Side-chain chemistry at a nanobody interface with a Pseudomonas DNA methylase

The site on this Pseudomonas DNA methylase posed a problem of mixed chemistry. Aromatic and aliphatic side chains lay among glutamates, aspartates and arginines, so a binder had to cover nonpolar surface while accommodating charges of both signs. Every structure and outcome described here was computed, and none was measured.

Target sequence: MPPKHRPLPAWHKQRARELRTTATDAEVRLWYCLRSGRLGGLKFRRQHPLPPYILDFYCEAAKLAVELDGSQHGGEDDAARTLDLEREGIMVLRFWNDQALKETEAVLQEIYRVASERIALLTL

Starting nanobody: QVQLVESGGGLVQAGGSLRLSCAASGFTFRFHRMYWYRQAPGKEREWVAAISGGSGSTEYADSVKGRFTISRDNAKNTVYLQMNSLKPEDTAVYYCYVQYVISYWGQGTQVTVSA

Folding the sequences together gives this model.
């Protein structure tokens, strides 16, 4: 007996593909802007390990993790993750993937402002 | 200066509904995840719900799933908590919260659910 095959509706398949593609594009776009100190000299690392987590982008000087939130599948653990990182003194700043793509400059300005304010606070 | 001002609390009978609001200012509201917490008498403050910036994902504590709905209106810099099917154990002071550089809390709004 052949295995039962019940494909997802075309709309669902297309939506899932769009979410994965948007996440990849947003990560590439944001990293291109953050790497090599391009955002005001701030030093970000990509895929920074902080067990049990891996942070999308991390600036040590600001103790700031910047994360891209692209799917409803990832959102249910965000509060617990944020609380754990806060205990380590790390702020998490999250953007929707679509914001990172459609409002890239505004997102970068917010990252810079938050990071700069945290650096000032942490060096006092 | 970041400010969070809650409103909409009150006294309601079990099974009833309330809608809380939190007016936010002093930061770029649409980019920041917003939270509701609550603190019942004699208990620690506990997380209730969260919503990502923009029209992003929502997240709920197990004790409120299916009964509470968090939402936001980025044009009004306001986050909401629609509370349905209220139970006496939902009695608490409800707080709006954001981590923007440091942690900021609203003053809280009392919700009292009578049996």
């Amino acid at each position: 007996m052949p295995p039962k095959h019940r494909p997802l509706p075309a709309w669902h398949k297309q939506r899932a593909r769009e979410l994965r593609t948007t996440a990849t594009d947003a990560e590439v776009r944001l990293w291109y802007c953050l790497r090599s100190g391009r955002l005001g000299g701030l030093k970000f690392r990509r895929q920074h390990p902080l067990p049990p987590y891996i942070l999308d982008f991390y600036c040590e000087a600001a103790k700031l993790a910047v994360e891209l939130d692209g799917s409803q599948h990832g959102g249910e653990d965000d509060a617990a993750r944020t609380l754990d990182l806060e205990r380590e003194g790390i702020m998490v700043l999250r953007f929707w993937n679509d914001q990172a793509l459609k409002e890239t400059e505004a997102v970068l300005q917010e990252i810079y402002r938050v990071a700069s304010e945290r650096i000032a606070l942490l060096t006092l | 200066q970041v400010q969070l001002v809650e409103s909409g609390g009150g006294l309601v009978q079990a099974g009833g509904s309330l809608r809380l609001s939190c007016a936010a200012s002093g930061f770029t509201f649409r980019f920041h995840r917003m939270y509701w917490y609550r603190q019942a008498p004699g208990k620690e403050r506990e997380w209730v719900a969260a919503i990502s910036g923009g029209s992003g994902s929502t997240e709920y504590a197990d004790s409120v799933k299916g009964r509470f709905t968090i939402s936001r209106d980025n044009a009004k810099n306001t986050v909401y908590l629609q509370m349905n099917s209220l139970k006496p154990e939902d009695t608490a002071v409800y707080y709006c919260y954001v981590q923007y550089v440091i942690s900021y809390w609203g003053q809280g709004t009392q919700v009292t659910v009578s049996a």

Residues are numbered sequentially along each chain, not by an antibody scheme. Each variant was made from the running best, initially the starting nanobody, and compared with it.

The first change, E59H, replaced a CDR2 glutamate that rested on target Gly75, hydrogen-bonded to the Ala79 backbone and lay near Asp78. The variant was a better predicted binder and became the running best. The histidine bonded to the backbone of target His73 and lay against Gly74 and Gly75. Elsewhere, binder Tyr37 reached target Leu83, and binder Tyr100 bonded to target Glu117. Removing a carboxylate beside target Asp78 probably relieved repulsion.

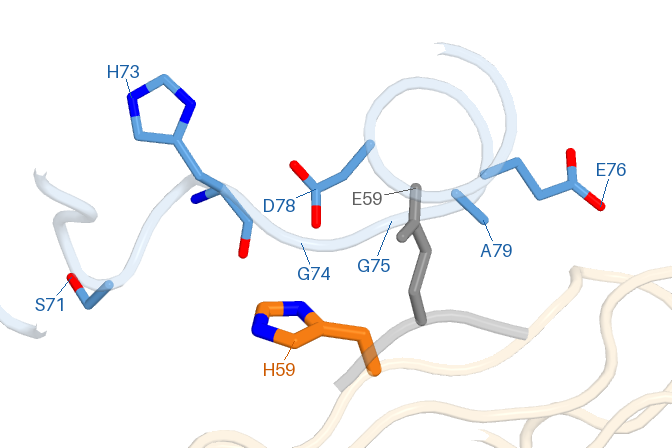
E59H near target His73, Gly74, Gly75 and Asp78, with the old side chain gray, the new one orange and target residues blue. Only one of the repeated predictions is pictured each time, with dashes for its possible hydrogen bonds; the discussion ignores those that don't recur across predictions.

S55G+Y100L altered CDR2 Ser55, which touched target Trp96, and CDR3 Tyr100, which met target Val114 and bonded to Glu117. It came out far behind in the prediction. No reliable pose emerged, leaving the new contacts unknown, although leucine cannot supply tyrosine's side-chain hydrogen bond.

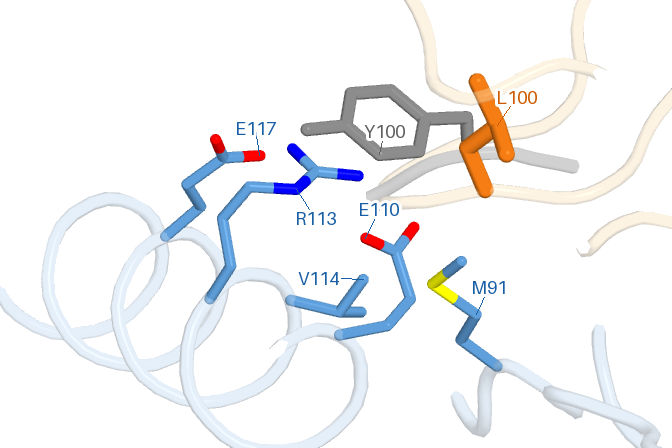
Y100L with target Glu110, Arg113, Val114 and Glu117.

S55G alone removed the serine side chain beside target Trp96. This was predicted to weaken binding. Glycine only grazed the tryptophan, and binder Tyr35 lost its hydrogen bond to target Arg94, perhaps because the loop became looser. The milder penalty suggested that Y100L had added to the preceding loss.

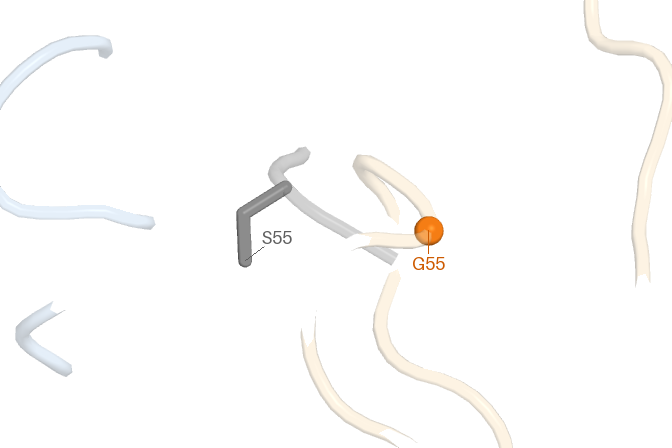
S55G, with the old binder laid onto the new pose.

F31D put a carboxylate in place of the CDR1 ring lying against target Phe95, Gln99, Ala106 and Glu110. The result was a far poorer predicted binder that could not be placed with confidence. Burying a charge in this partly nonpolar patch, next to a glutamate, was probably costly.

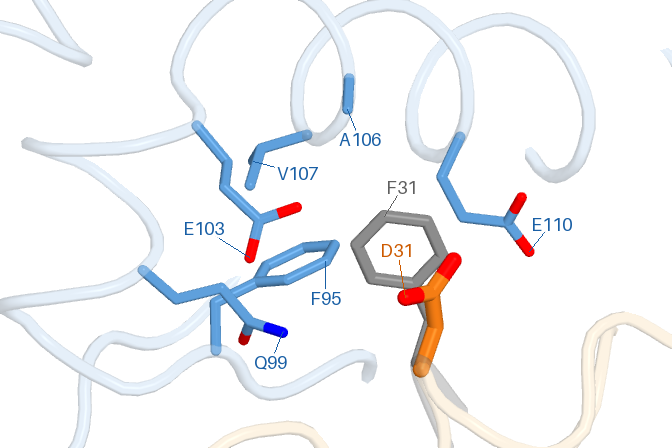
F31D laid onto the earlier design's pose, among target Phe95, Ala106 and Glu110.

H32Y enlarged a CDR1 residue that hydrogen-bonded to target Glu110. In the prediction it came out behind. Tyrosine kept that bond and added packing against target Leu93 and Glu110, while binder Tyr35 lost its bond to target Arg94. The local contacts did not explain the decline.

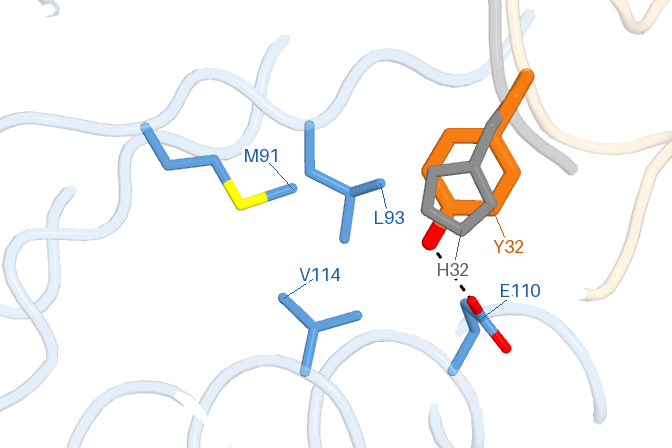
H32Y beside target Leu93 and Glu110.

S55G+Q99R combined the change beside target Trp96 with replacement of CDR3 Gln99, which touched target Met91 and bonded to the Val92 backbone. Binding was predicted to weaken. Gly55 had no lasting contact, and the new arginine paired with target Glu86 but approached Arg118. The pose moved, separating binder Arg33, Tyr35 and Tyr37 from target Asp69, Arg94 and Leu83, respectively. Since S55G was unfavorable alone, the arginine's share remained unclear.

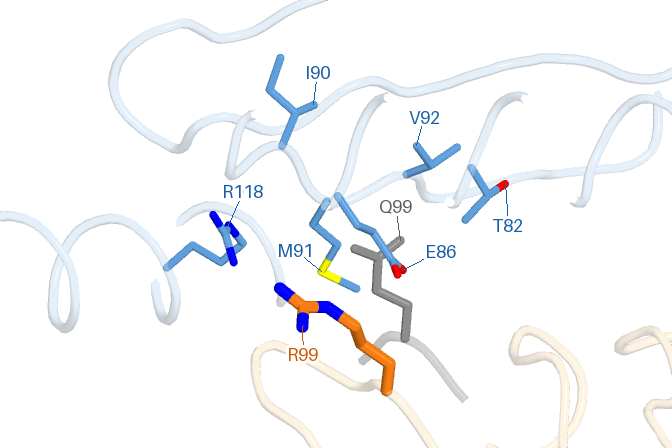
Q99R with target Glu86, Met91, Val92 and Arg118.

H32G+G54S removed the histidine bonded to target Glu110 and added a side chain at a CDR2 glycine that skimmed target Gln99. This variant fell far behind in the prediction and gave no dependable pose. Either the missing imidazole or altered backbone preferences in the two loops could have been responsible.

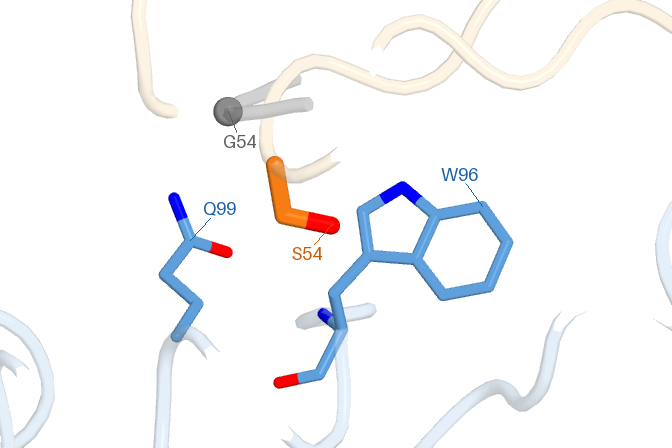
G54S laid onto the earlier design's pose, near target Trp96 and Gln99.

G53E+V101I changed another CDR2 glycine in faint contact with target Gln99, along with the CDR3 valine resting on target Glu117 and Arg118. It was a poorer predicted binder. The glutamate lay along target Arg94, Phe95 and Trp96, bonding to the backbone of the latter two, and isoleucine added target Val114 to the valine's contacts. These gains did not account for the result, though desolvating the glutamate may have outweighed them.

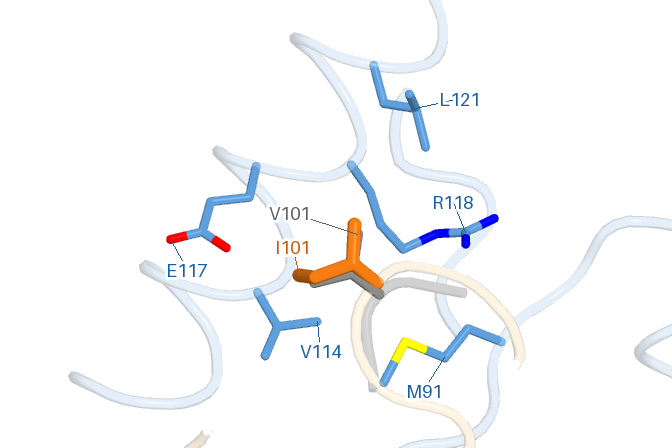
V101I with target Val114, Glu117 and Arg118.

F31L+G56P exchanged the ring against target Phe95, Gln99, Ala106 and Glu110, together with a CDR2 glycine that had no regular partner. The pair was predicted to strengthen binding and was carried forward. Leucine retained all those contacts except target Phe95, proline stayed clear of the target, and binder His32 settled against target Glu110. Binder Arg33 lost its salt bridge to target Asp78, and packing on target Leu83 and a bond to Val92 also lapsed. A better-fitting leucine or a stiffer CDR2 could explain the gain, but neither was isolated.

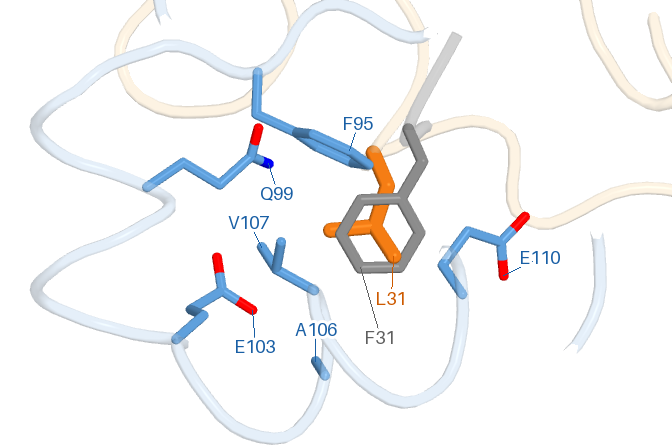
F31L among target Phe95, Gln99, Ala106 and Glu110.

T28H+Y100D replaced a CDR1 threonine bonded to target Glu110 and Arg113, and the CDR3 tyrosine lying on target Val114. It came out ahead in the prediction and became the running best. Histidine both bonded to and leaned on target Glu110, while binder Leu31 lost contact with target Gln99. The aspartate formed a salt bridge with target Arg113, which plausibly offset its nearness to Glu110, although the credit belonged to both changes together.

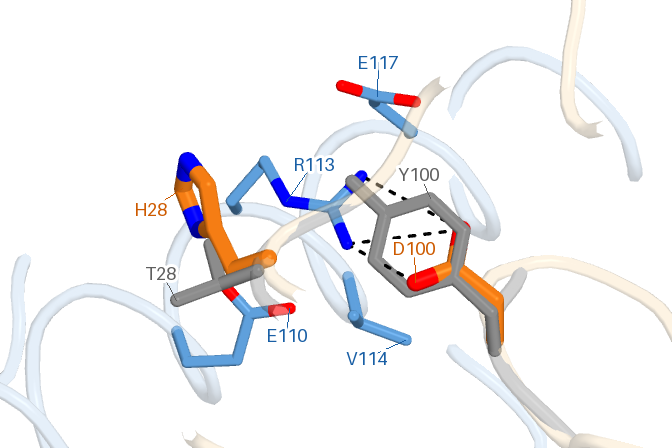
T28H+Y100D with target Glu110, Arg113, Val114 and Glu117.

H28T+Y97V reverted the histidine at target Glu110 and shortened the CDR3 tyrosine bonded to target Glu86. Predicted binding weakened greatly. Threonine scarcely reached its partner, valine made no stable contact, and binder Gln99 left target Met91, though binder Arg30 and Leu31 gained contacts. Because threonine had served in earlier designs, losing the tyrosine seemed the likelier cause.

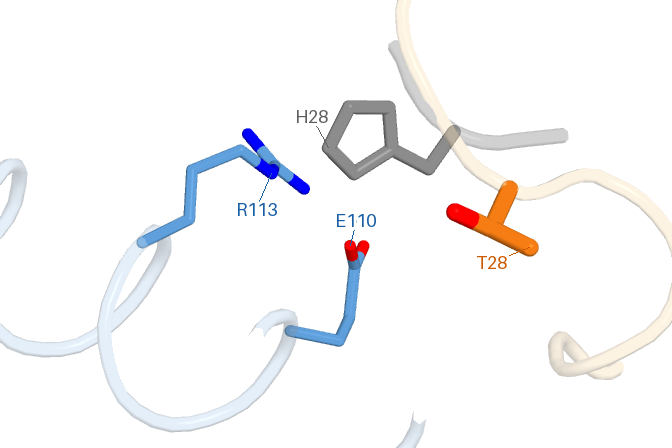
H28T near target Glu110 and Arg113.

P56Y+I102L replaced the proline, which had no consistent contact, and a CDR3 isoleucine that brushed target Met91, Arg118 and Leu121. Predicted binding was essentially unchanged. Tyrosine met target Trp96 and leucine met target Leu121, while binder Ser55 lost a backbone hydrogen bond to that tryptophan. These differences may have cancelled, and neither change was kept.

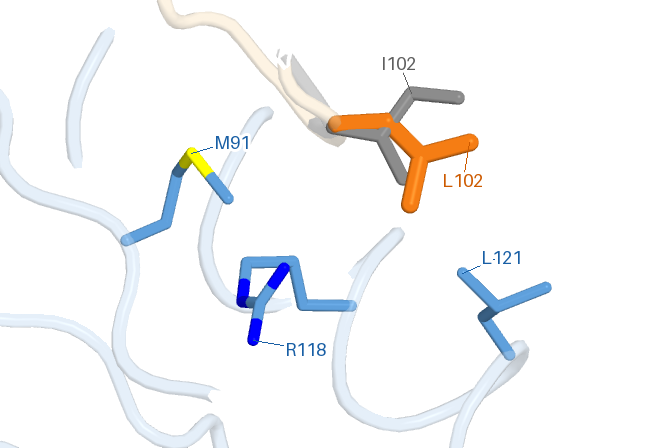
I102L with target Met91, Arg118 and Leu121.

R33I+S52G altered the CDR1 arginine that paired with target Asp69 and lay against Arg94, plus a CDR2 serine at the fringe of target Trp96. The variant came out behind in the prediction. Isoleucine covered target Arg94, Phe95 and Trp96, and glycine remained peripheral. The added packing apparently did not make up for the salt bridge.

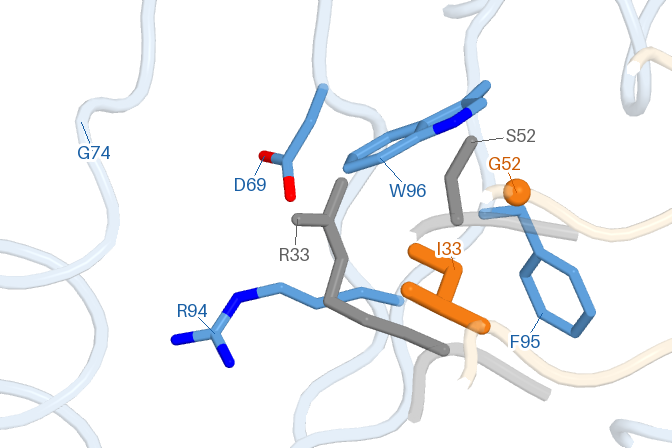
R33I+S52G with target Asp69, Arg94, Phe95 and Trp96.

P56Y alone substituted the proline that stood apart from the target. It finished about level in the prediction and was not retained. This time tyrosine found no steady partner, suggesting a tolerant position. Binder Ser55 again lost its backbone bond, with no evident net cost.

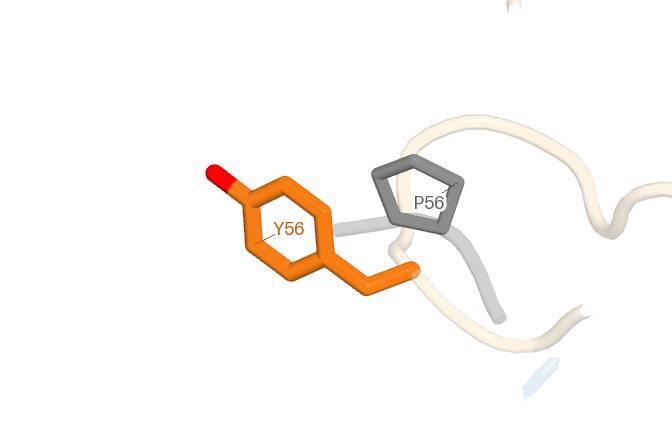
P56Y in the nanobody.

R33I+P56Y joined the change at that unengaged proline to removal of the arginine contacting target Asp69 and Arg94. A poorer predicted binder resulted. Isoleucine touched only target Arg94, and tyrosine stayed unengaged. As P56Y had been neutral alone, suspicion fell on R33I.

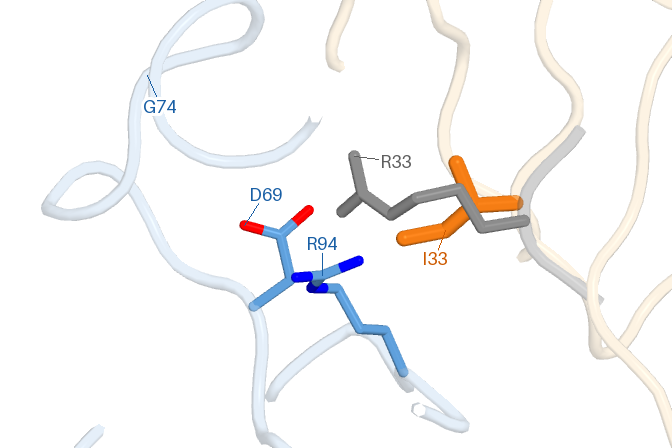
R33I near target Asp69, Gly74 and Arg94.

R33I by itself removed the same partner of target Asp69 and Arg94. It too was predicted to weaken binding. Isoleucine kept the contact with target Arg94, but the salt bridge and the backbone bond of binder Ser55 disappeared. That bond had also been lost in neutral variants, making the salt bridge the more probable explanation.

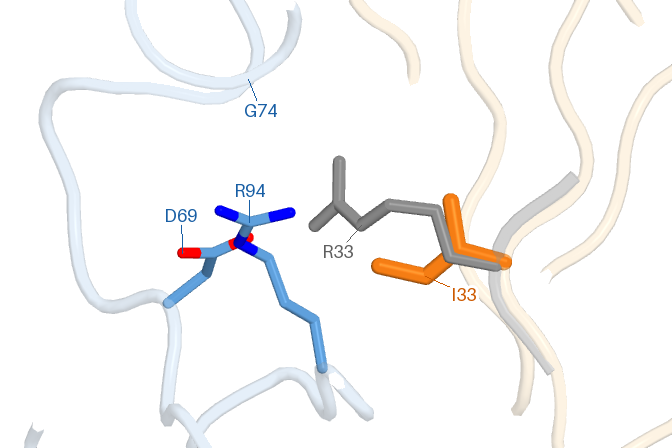
R33I alone, with target Asp69, Gly74 and Arg94.

The best design overall carried T28H+F31L+G56P+E59H+Y100D. It was a far better predicted binder than the start, with a confidently modelled interface.

Final nanobody: QVQLVESGGGLVQAGGSLRLSCAASGFHFRLHRMYWYRQAPGKEREWVAAISGGSPSTHYADSVKGRFTISRDNAKNTVYLQMNSLKPEDTAVYYCYVQDVISYWGQGTQVTVSA

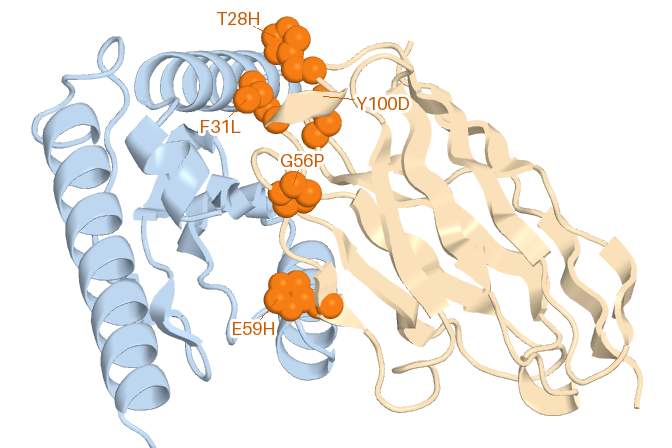
The whole final complex, with the target pale blue, the binder pale orange and side chains that differ from the start as orange spheres.

Taken together, the predictions favored a binder that answered this target's charges individually. The clearest case was binder Arg33 opposite target Asp69. Binder His28 and His32 offered hydrogen bonds to target Glu110, binder Tyr97 and Ser103 did so to target Glu86, and binder Asp100 paired with target Arg113. Compact nonpolar side chains supplied packing, with binder Leu31 on target Ala106 and binder Val101 on target Glu117 and Arg118. In CDR2, the predictions preferred histidine to glutamate at 59 and serine to glycine at 55, and accepted proline or tyrosine at 56. Support for binder His28, Leu31, Tyr97, Asp100 and Val101 came only from paired changes, and Ser103 was never varied. The predictions disfavored acids at binder positions 31 and 59, tyrosine at 32, and trading the salt bridge at 33 for nonpolar contact.